User: The target is a 4'-phosphopantetheinyl transferase domain-containing protein from Pseudomonadota.

Target sequence: MSGGFVDVWQGCLDLPEAVTTRLAEVLSADERARAAAFKFAHLRDRYVVGRGLLRQTLASYTGSDPAGLRFRVGEFGKPALSGGPGFNVSHTADALLIAVADAADIGIDIEAVKPTRDLSGLAERCFSVDEYAVWLSLAESERVAAFYRLWTKKEAFVKAVGRGIALGVELCEFDVTAGGGLRKVPDEYGPVEAWRVEELDAGADFSAALVGPARAYRLRRLLLADGYGGGI

Starting minibinder: MIEFVFEIMSLMDLRFRLKEPIDDVEALAKKAGLDLDEVKKEYVIQSTLYEAWKLDDGTYAIIFKDSESGDNDYTVVKFKLE

Co-folded model of the target and the binder:
């Protein structure tokens, strides 16, 4: 692999039964046992599809058997592939994103935009003072989209640094405008210029973002092969 | 008698509800009579990591990250203490 790369794979969790059955075959024994324990078939099927697509996708980078991939968990819960590329996963509703990179510090986030959700409390609690002031200054018709753009970038950053719910999302600050970049991070993750932030087009009903090291220069958008056809 | 409520919560909903971290998760679970290994076995696929918090309504939560997915959803066990 020459130069830095980030591949963003996109797909759906709601796939035909034949595809779900085929993807179950690439799961580990433990994952198959977990799938069998789900009470509701639609949740089981999404689990099987999500895990199967992840294993199949990562195996294409390692050349290994998908069922044989071994994962480990970082200090704060971020999964990693032993001896393989960096990756991060996010899904919401039926939408699935998998980021794969030659760097471990990659984070991806997708959220279904819920225009009727009361966002004022979340924004006040989770944005920095400066971000909240700018968000409140937006026309009411723009606030929902701006909230989710800011939220997904913040969550992608937290995931990129391998942290969980204990790292406050207000501590990474962004320009609130569309396409707005990273402005501030906690000192231990600085400088700001070390990070690359991308707003990802995931359709009108979603907001998505990717964060990774600035040196991860080449970005590709790819479609998950199973159920969609390869490469589109 | 302590009743346990199990649910899947999004990270967004959790960040809205979290009030105070609890440092000693094992002690909290022990005090509540909660077997963390059994919870992991039944509800969480691959998690050795969990955090404990007091929520905004005064209940306690032990939060398991599903490390396998890398997703923003969490398995949460909520309960009240006397």
């Amino acid at each position: 692999m020459s130069g830095g790369f980030v591949d963003v794979w996109q797909g759906c969790l709601d796939l035909p039964e034949a595809v779900t059955t085929r993807l179950a075959e690439v799961l580990s024994a433990d994952e198959r046992a977990r799938a069998a324990a789900f009470k509701f078939a639609h949740l089981r099927d999404r689990y099987v599809v999500g895990r199967g697509l992840l294993r199949q996708t990562l195996a294409s980078y390692t050349g290994s058997d998908p069922a044989g991939l071994r994962f480990r968990v970082g200090e704060f819960g971020k999964p990693a592939l032993s001896g393989g590329p960096g990756f991060n996963v996010s899904h919401t509703a039926d939408a699935l994103l998998i980021a794969v990179a030659d760097a471990a510090d990659i984070g991806i986030d997708i959220e279904a935009v819920k225009p009727t959700r009361d966002l004022s409390g979340l924004a006040e609690r989770c944005f920095s003072v400066d971000e909240y002031a700018v968000w409140l200054s937006l026309a009411e018709s723009e606030r929902v989209a701006a909230f989710y753009r800011l939220w997904t970038k913040k969550e992608a950053f937290v995931k990129a640094v391998g942290r969980g719910i204990a790292l406050g999302v207000e501590l990474c600050e962004f320009d609130v405008t569309a396409g707005g970049g990273l402005r501030k991070v906690p000192d231990e993750y600085g400088p700001v210029e070390a990070w690359r932030v991308e707003e990802l087009d995931a359709g009108a009903d979603f907001s998505a973002a990717l964060v990774g090291p600035a040196r991860a220069y080449r970005l590709r958008r790819l479609l998950l092969a199973d159920g969609y056809g390869g490469g589109i | 008698m302590i009743e346990f409520v199990f649910e899947i919560m999004s990270l967004m909903d959790l960040r809205f509800r979290l009030k105070e971290p609890i440092d000693d998760v094992e002690a909290l679970a022990k005090k509540a009579g909660l077997d963390l290994d059994e919870v992991k076995k039944e509800y969480v696929i691959q998690s050795t990591l969990y955090e404990a918090w007091k929520l905004d309504d005064g209940t306690y939560a032990i939060i398991f990250k599903d490390s396998e997915s890398g997703d923003n959803d969490y398995t949460v066990v909520k309960f009240k203490l006397e």

Expert: Every structure and effect on binding discussed here is a computational prediction, not a measurement.

User: Tyr74, in the binder's fifth strand, rests against target Ile165. Should I prioritize p.Tyr74Leu when choosing which binders to make?

Expert: There is no particular reason to; predicted binding is about the same, so the starting design remains the incumbent. Leu74 makes no lasting target contact. Binder Glu51 and Ile63 also leave target Ile165, but binder Leu14 meets it, which may compensate.

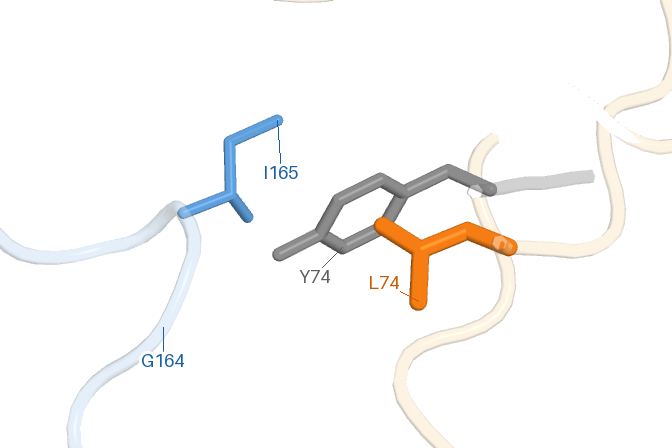
The p.Tyr74Leu site beside target Gly164 and Ile165, with the old side chain gray, the new one orange and target residues blue. These views use one predicted model apiece and draw its polar contacts as dashes; the description keeps to bonds found in a majority of the models.

User: Phe16, in the binder's first helix, touches target Gly121 and Leu122. If we introduce p.Phe16Pro, should we expect the binder to improve?

Expert: Yes, improvement is expected, and this mutant becomes the incumbent. Pro16 sits against target Leu122, Arg125 and Cys126, with a backbone hydrogen bond to Arg125, although binder Arg15 loses its contacts with target Ile165. The compact ring probably fits this target helix better than a bulky aromatic group.

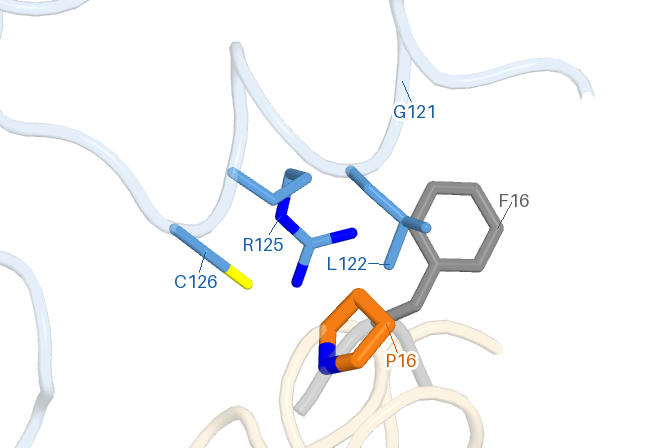
The p.Phe16Pro site with target Gly121, Leu122, Arg125 and Cys126.

User: Met12, in the same binder helix, nestles among target Glu111, Arg117, Leu122, Phe147, Tyr148 and Trp151. Binder loop residue Asp71 touches and hydrogen-bonds to target His91. Is combining p.Met12Asp and p.Asp71Tyr deleterious to binding?

Expert: Yes, the pair is predicted to be severely deleterious, and the incumbent stays. No reliable bound arrangement emerges, so new contacts cannot be described. Putting a charge in a largely hydrophobic pocket is a plausible cause, but this mutant cannot separate the two mutations.

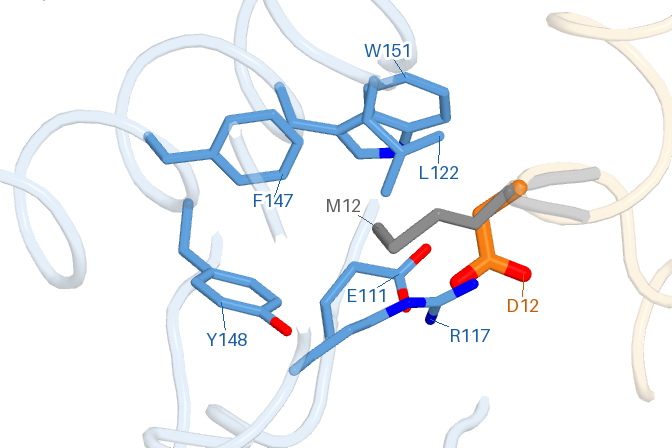
The p.Met12Asp mutation overlaid on the incumbent's pose, among target residues including Leu122, Phe147, Tyr148 and Trp151.

User: Binder loop residue Leu49 leans on target Phe76. Does p.Leu49Gln improve complementarity at the interface?

Expert: No, modelled binding is essentially unchanged, and Leu49 stays. Gln49 lies against target Val73 and Gly77 instead, apparently trading one modest patch of contact for another.

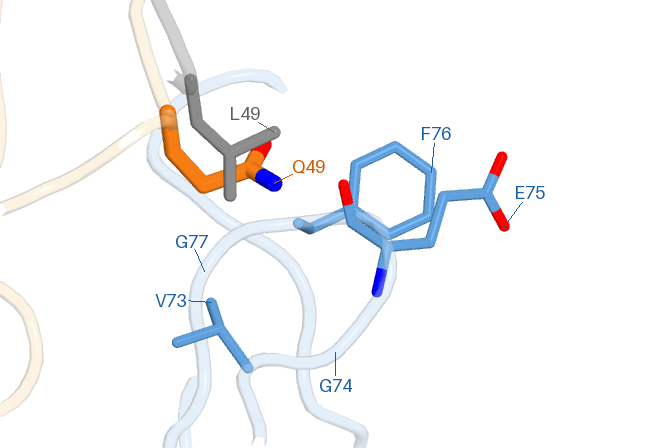
The p.Leu49Gln site beside target Val73 through Gly77.

User: Arg15, in the binder's first helix, forms a salt bridge with target Glu155, touches target Trp151 and Val169, and hydrogen-bonds to the target backbone at Gly164 and Leu167. Should I prioritize p.Arg15Ile?

Expert: No, deprioritize it; predicted binding falls. Ile15 contacts target Leu122, Arg125 and Cys126, with a backbone hydrogen bond to Arg125, while binder Pro16 loses its packing against the latter two. These contacts probably cannot replace arginine's charge pairing and hydrogen bonds.

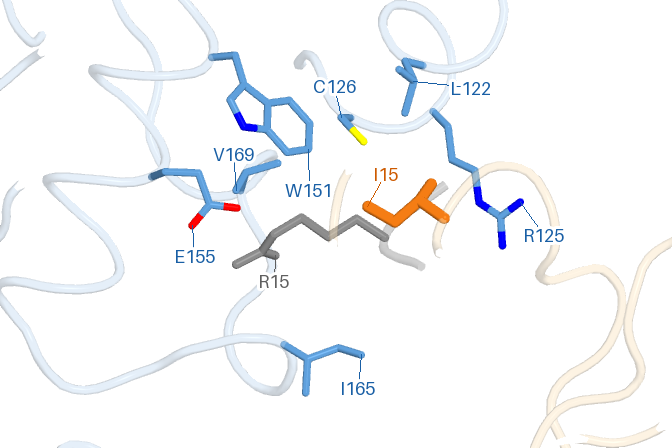
The p.Arg15Ile site with target residues including Leu122, Arg125, Cys126 and Glu155.

User: Binder Met12 still fills the pocket lined by target Leu122, Phe147, Tyr148 and Trp151. If we introduce p.Met12Asp alone, should we expect improvement?

Expert: No, expect a steep decline, again without a credible bound structure. Met12 stays. This mutation is enough to do the damage, leaving the effect of p.Asp71Tyr unknown. A short, charged aspartate likely fills the pocket poorly and may be repelled by target Glu111.

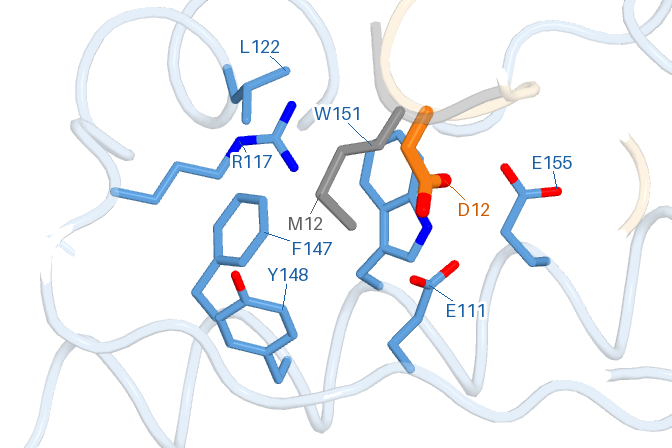
The p.Met12Asp mutation overlaid on the incumbent's pose, with target residues including Glu111, Leu122, Trp151 and Glu155.

User: Leu11, also in the binder's first helix, lies against target Glu155 and Ile165. Is p.Leu11Ser deleterious?

Expert: No; it is predicted to be advantageous and joins Pro16 in the incumbent. Ser11 hydrogen-bonds to target Glu155, whose carboxylate plausibly prefers a hydroxyl to a hydrocarbon neighbor. Target Ile165 also regains contact with binder Arg15, while parting from binder Glu51 and Ile63.

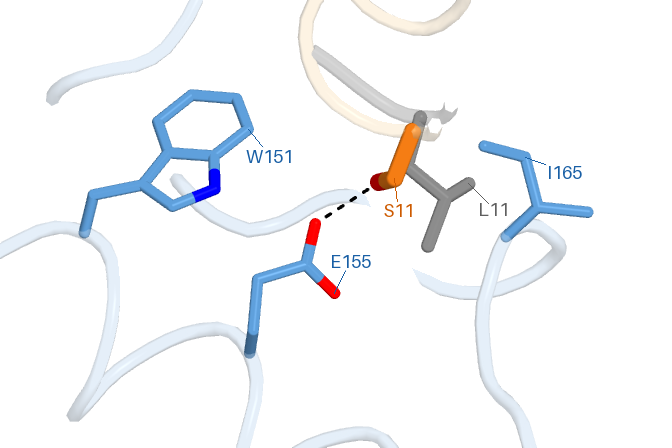
The p.Leu11Ser site with target Trp151, Glu155 and Ile165.

User: Binder Arg15 now touches target Trp151, Ile165 and Val169, with its salt bridge and hydrogen bonds intact. Does p.Arg15Leu improve complementarity?

Expert: No, computed binding worsens greatly, so Arg15 stays. Leu15 reaches target Cys126, Trp151 and Ile165, but its side chain cannot make polar bonds. Hydrophobic contact alone seems insufficient here.

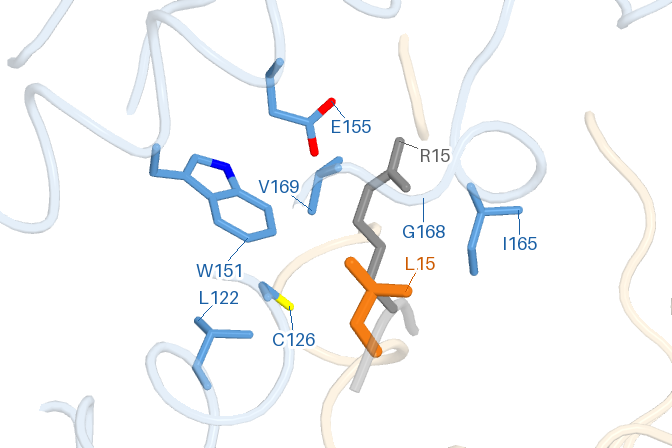
The p.Arg15Leu site with target residues including Cys126, Trp151, Glu155 and Ile165.

User: Binder loop residue Gln46 touches target Asp30 and Arg34 and hydrogen-bonds to the Asp30 backbone. Should I prioritize p.Gln46Ile?

Expert: There is no particular reason to; predicted binding hardly moves, and the incumbent stands. Ile46 keeps only the packing against target Asp30, suggesting that glutamine's hydrogen bond contributes little.

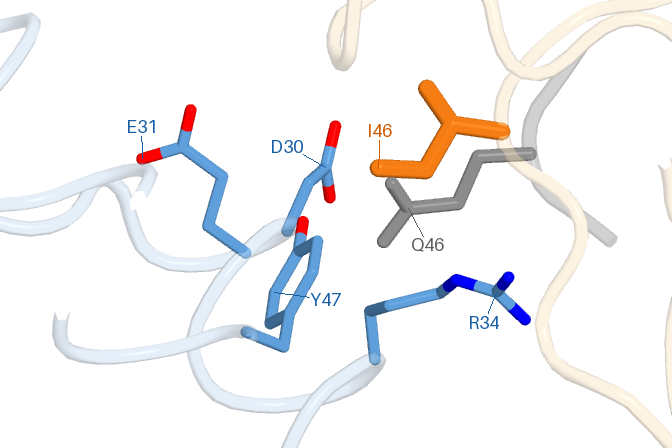
The p.Gln46Ile site with target Asp30, Glu31, Arg34 and Tyr47.

User: If we instead introduce p.Gln46Arg, replacing those same contacts with target Asp30 and Arg34, should we expect improvement?

Expert: No, expect no meaningful change; Gln46 stays. Arg46 forms a salt bridge with target Asp30, but this may merely offset the contacts given up.

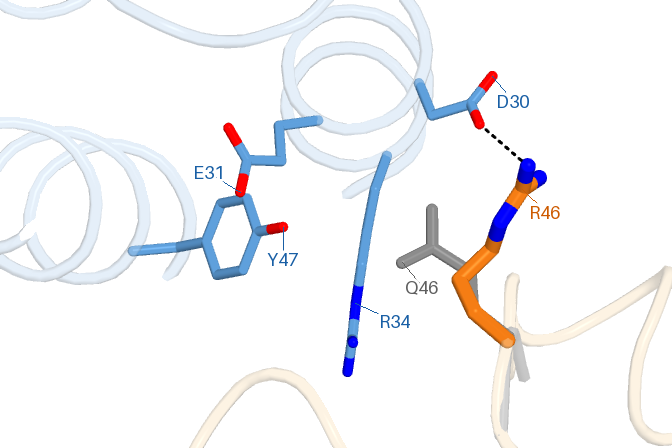
The p.Gln46Arg site with target Asp30, Glu31, Arg34 and Tyr47.

User: Is p.Gln46His, at that same position beside target Asp30 and Arg34, deleterious?

Expert: No, it is predicted to be neutral and is not carried forward. His46 rests on target Asp30. With such different side chains faring alike, this position appears tolerant.

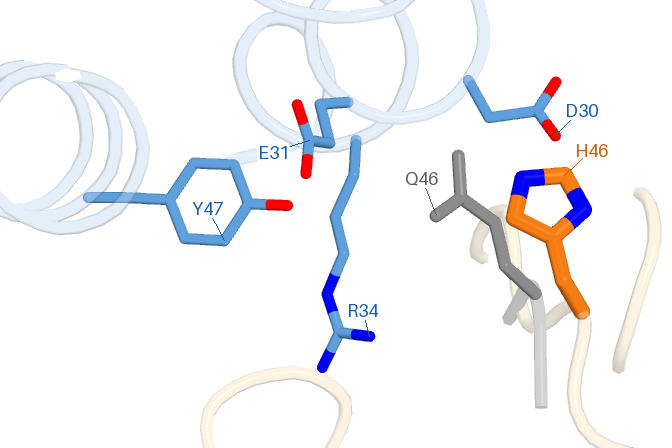
The p.Gln46His site with target Asp30, Glu31, Arg34 and Tyr47.

User: Binder Arg15 links target Glu155 to the target backbone at Gly164 and Leu167. Does p.Arg15Thr improve complementarity?

Expert: No, modelled binding worsens sharply, and the incumbent holds. Thr15 touches only target Trp151. Although polar, threonine is uncharged and presumably too short to reach arginine's bonding partners.

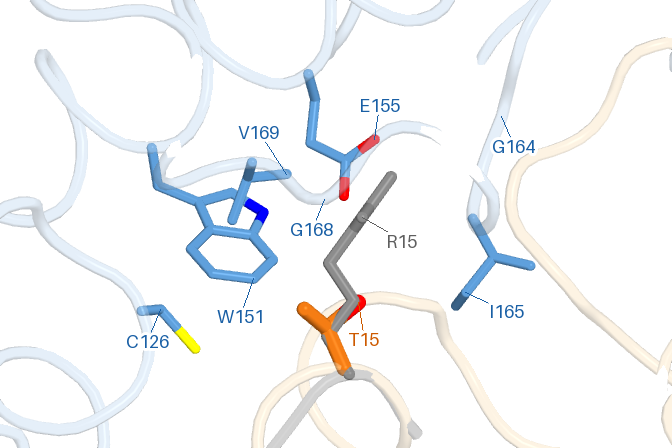
The p.Arg15Thr site with target residues including Trp151, Glu155 and Gly164.

User: Glu51, in the binder's third strand, only grazes target Ile165 and Ala166. Binder loop residue Lys65 contacts target Phe76 and Gly77 and hydrogen-bonds to the Phe76 backbone. Should I prioritize p.Glu51Leu together with p.Lys65Ile?

Expert: Yes, prioritize the pair; predicted binding rises greatly, and both enter the incumbent. Leu51 settles against target Ala166, while Ile65 just brushes target Phe76, Gly77 and Ile165. Elsewhere, binder Asp56 gains a salt bridge with target Arg125 and binder Leu49 meets target Phe76, though binder Asp71 and Tyr74 lose hydrogen bonds. Removing charges near these nonpolar target loops may help, but neither mutation can be credited alone.

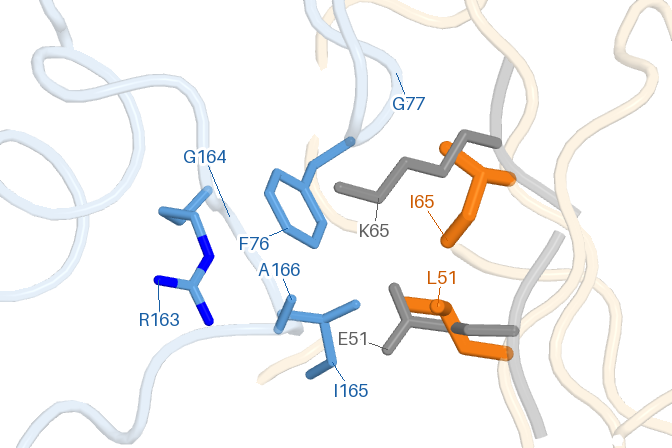
The p.Glu51Leu and p.Lys65Ile sites with target residues including Phe76, Gly77, Ile165 and Ala166.

User: Binder loop residue Ser69 scarcely reaches target His91. If we introduce p.Ser69Ala, should we expect improvement?

Expert: No, expect no meaningful change, so Ser69 stays. Ala69 is similarly peripheral, suggesting that the hydroxyl matters little. Binder Met12 and Asp13 lose contact with target Arg117, a shift the local contacts do not explain.

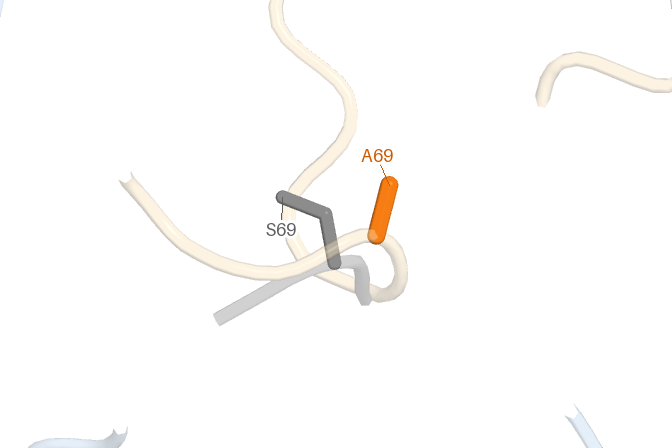
The p.Ser69Ala site, with no target residue near enough to draw.

User: Binder Arg15 retains its bonds to target Glu155, Gly164 and Leu167 in this incumbent. Is p.Arg15Ser deleterious?

Expert: Yes, it is predicted to be strongly deleterious, and Arg15 stays. Ser15 makes only glancing contact with target Trp151, Ile165 and Val169. As with the other replacements, losing arginine's reach and charge is the likely cause.

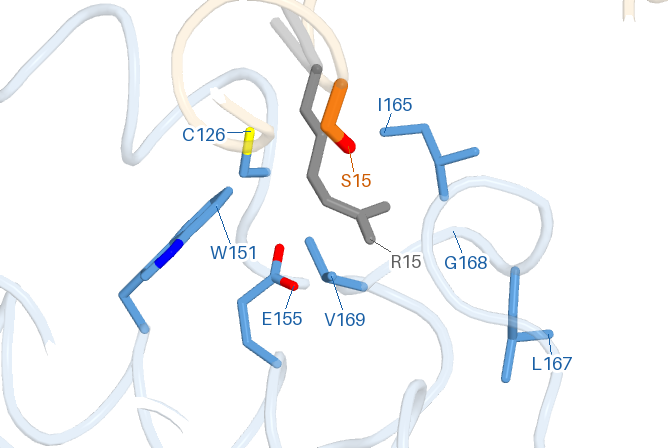
The p.Arg15Ser site with target residues including Trp151, Glu155, Ile165 and Val169.

User: Binder Gln46 now rests on target Arg34, which forms a salt bridge with binder loop residue Asp66. Does combining p.Gln46Met and p.Asp66Leu improve complementarity?

Expert: No, computed binding worsens, and neither is kept. Met46 still touches target Arg34, but Leu66 finds no stable partner. Binder Val44 also leaves target Phe38, and binder Glu68 loses its hydrogen bond to target Tyr47. Given the earlier tolerance at position 46, the lost salt bridge is a reasonable suspect, though no mutant isolates it.

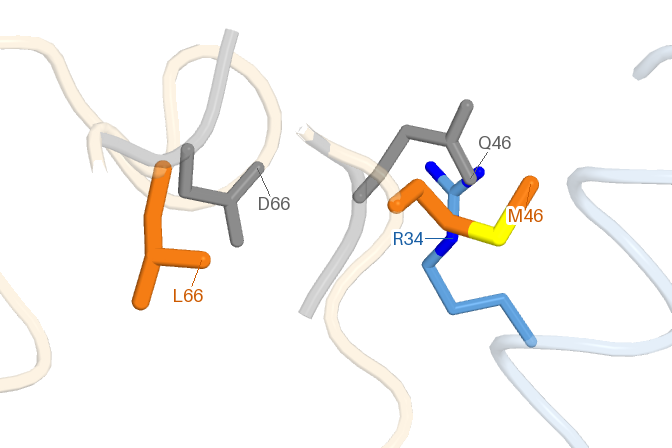
The p.Gln46Met and p.Asp66Leu sites with target Arg34.

User: Which design is best overall, and what does this target want from a binder?

Expert: The best carries p.Leu11Ser, p.Phe16Pro, p.Glu51Leu and p.Lys65Ile. Its predicted binding is far better than the starting design's, and its interface is modelled with confidence.

Final sequence: MIEFVFEIMSSMDLRPRLKEPIDDVEALAKKAGLDLDEVKKEYVIQSTLYLAWKLDDGTYAIIFIDSESGDNDYTVVKFKLE

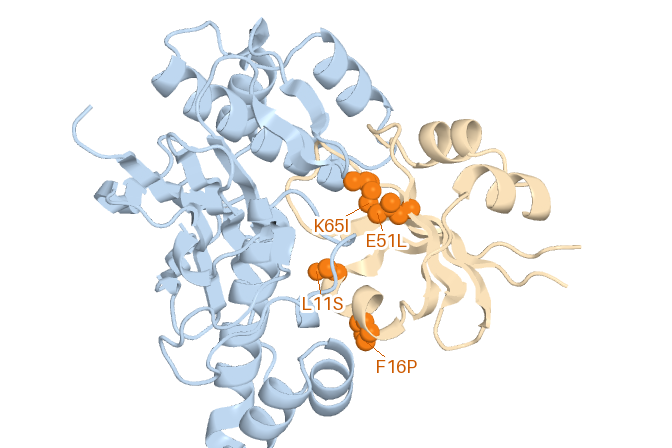
The whole final complex, with the target pale blue, the binder pale orange and side chains that differ from the start as orange spheres.

The predictions favor a binder anchored by its first helix. Met12 supplies a long hydrophobic side chain for the pocket around target Leu122, Phe147, Tyr148 and Trp151, while Arg15 supplies the charge and reach to engage target Glu155 and the nearby loop backbone. Beside them, a small hydrogen-bond donor at position 11 suits target Glu155, and a compact proline at 16 suits the target helix around Arg125.

Beyond that helix, the predictions favor nonpolar residues at binder positions 51 and 65, taken together, and more tentatively an acidic residue at 66 facing target Arg34. Binder positions 46, 49, 69 and 74 tolerate the single mutations tried, without predicted gain. The main changes to avoid are aspartate at position 12 and shorter, uncharged replacements for Arg15, whether hydrophobic or polar.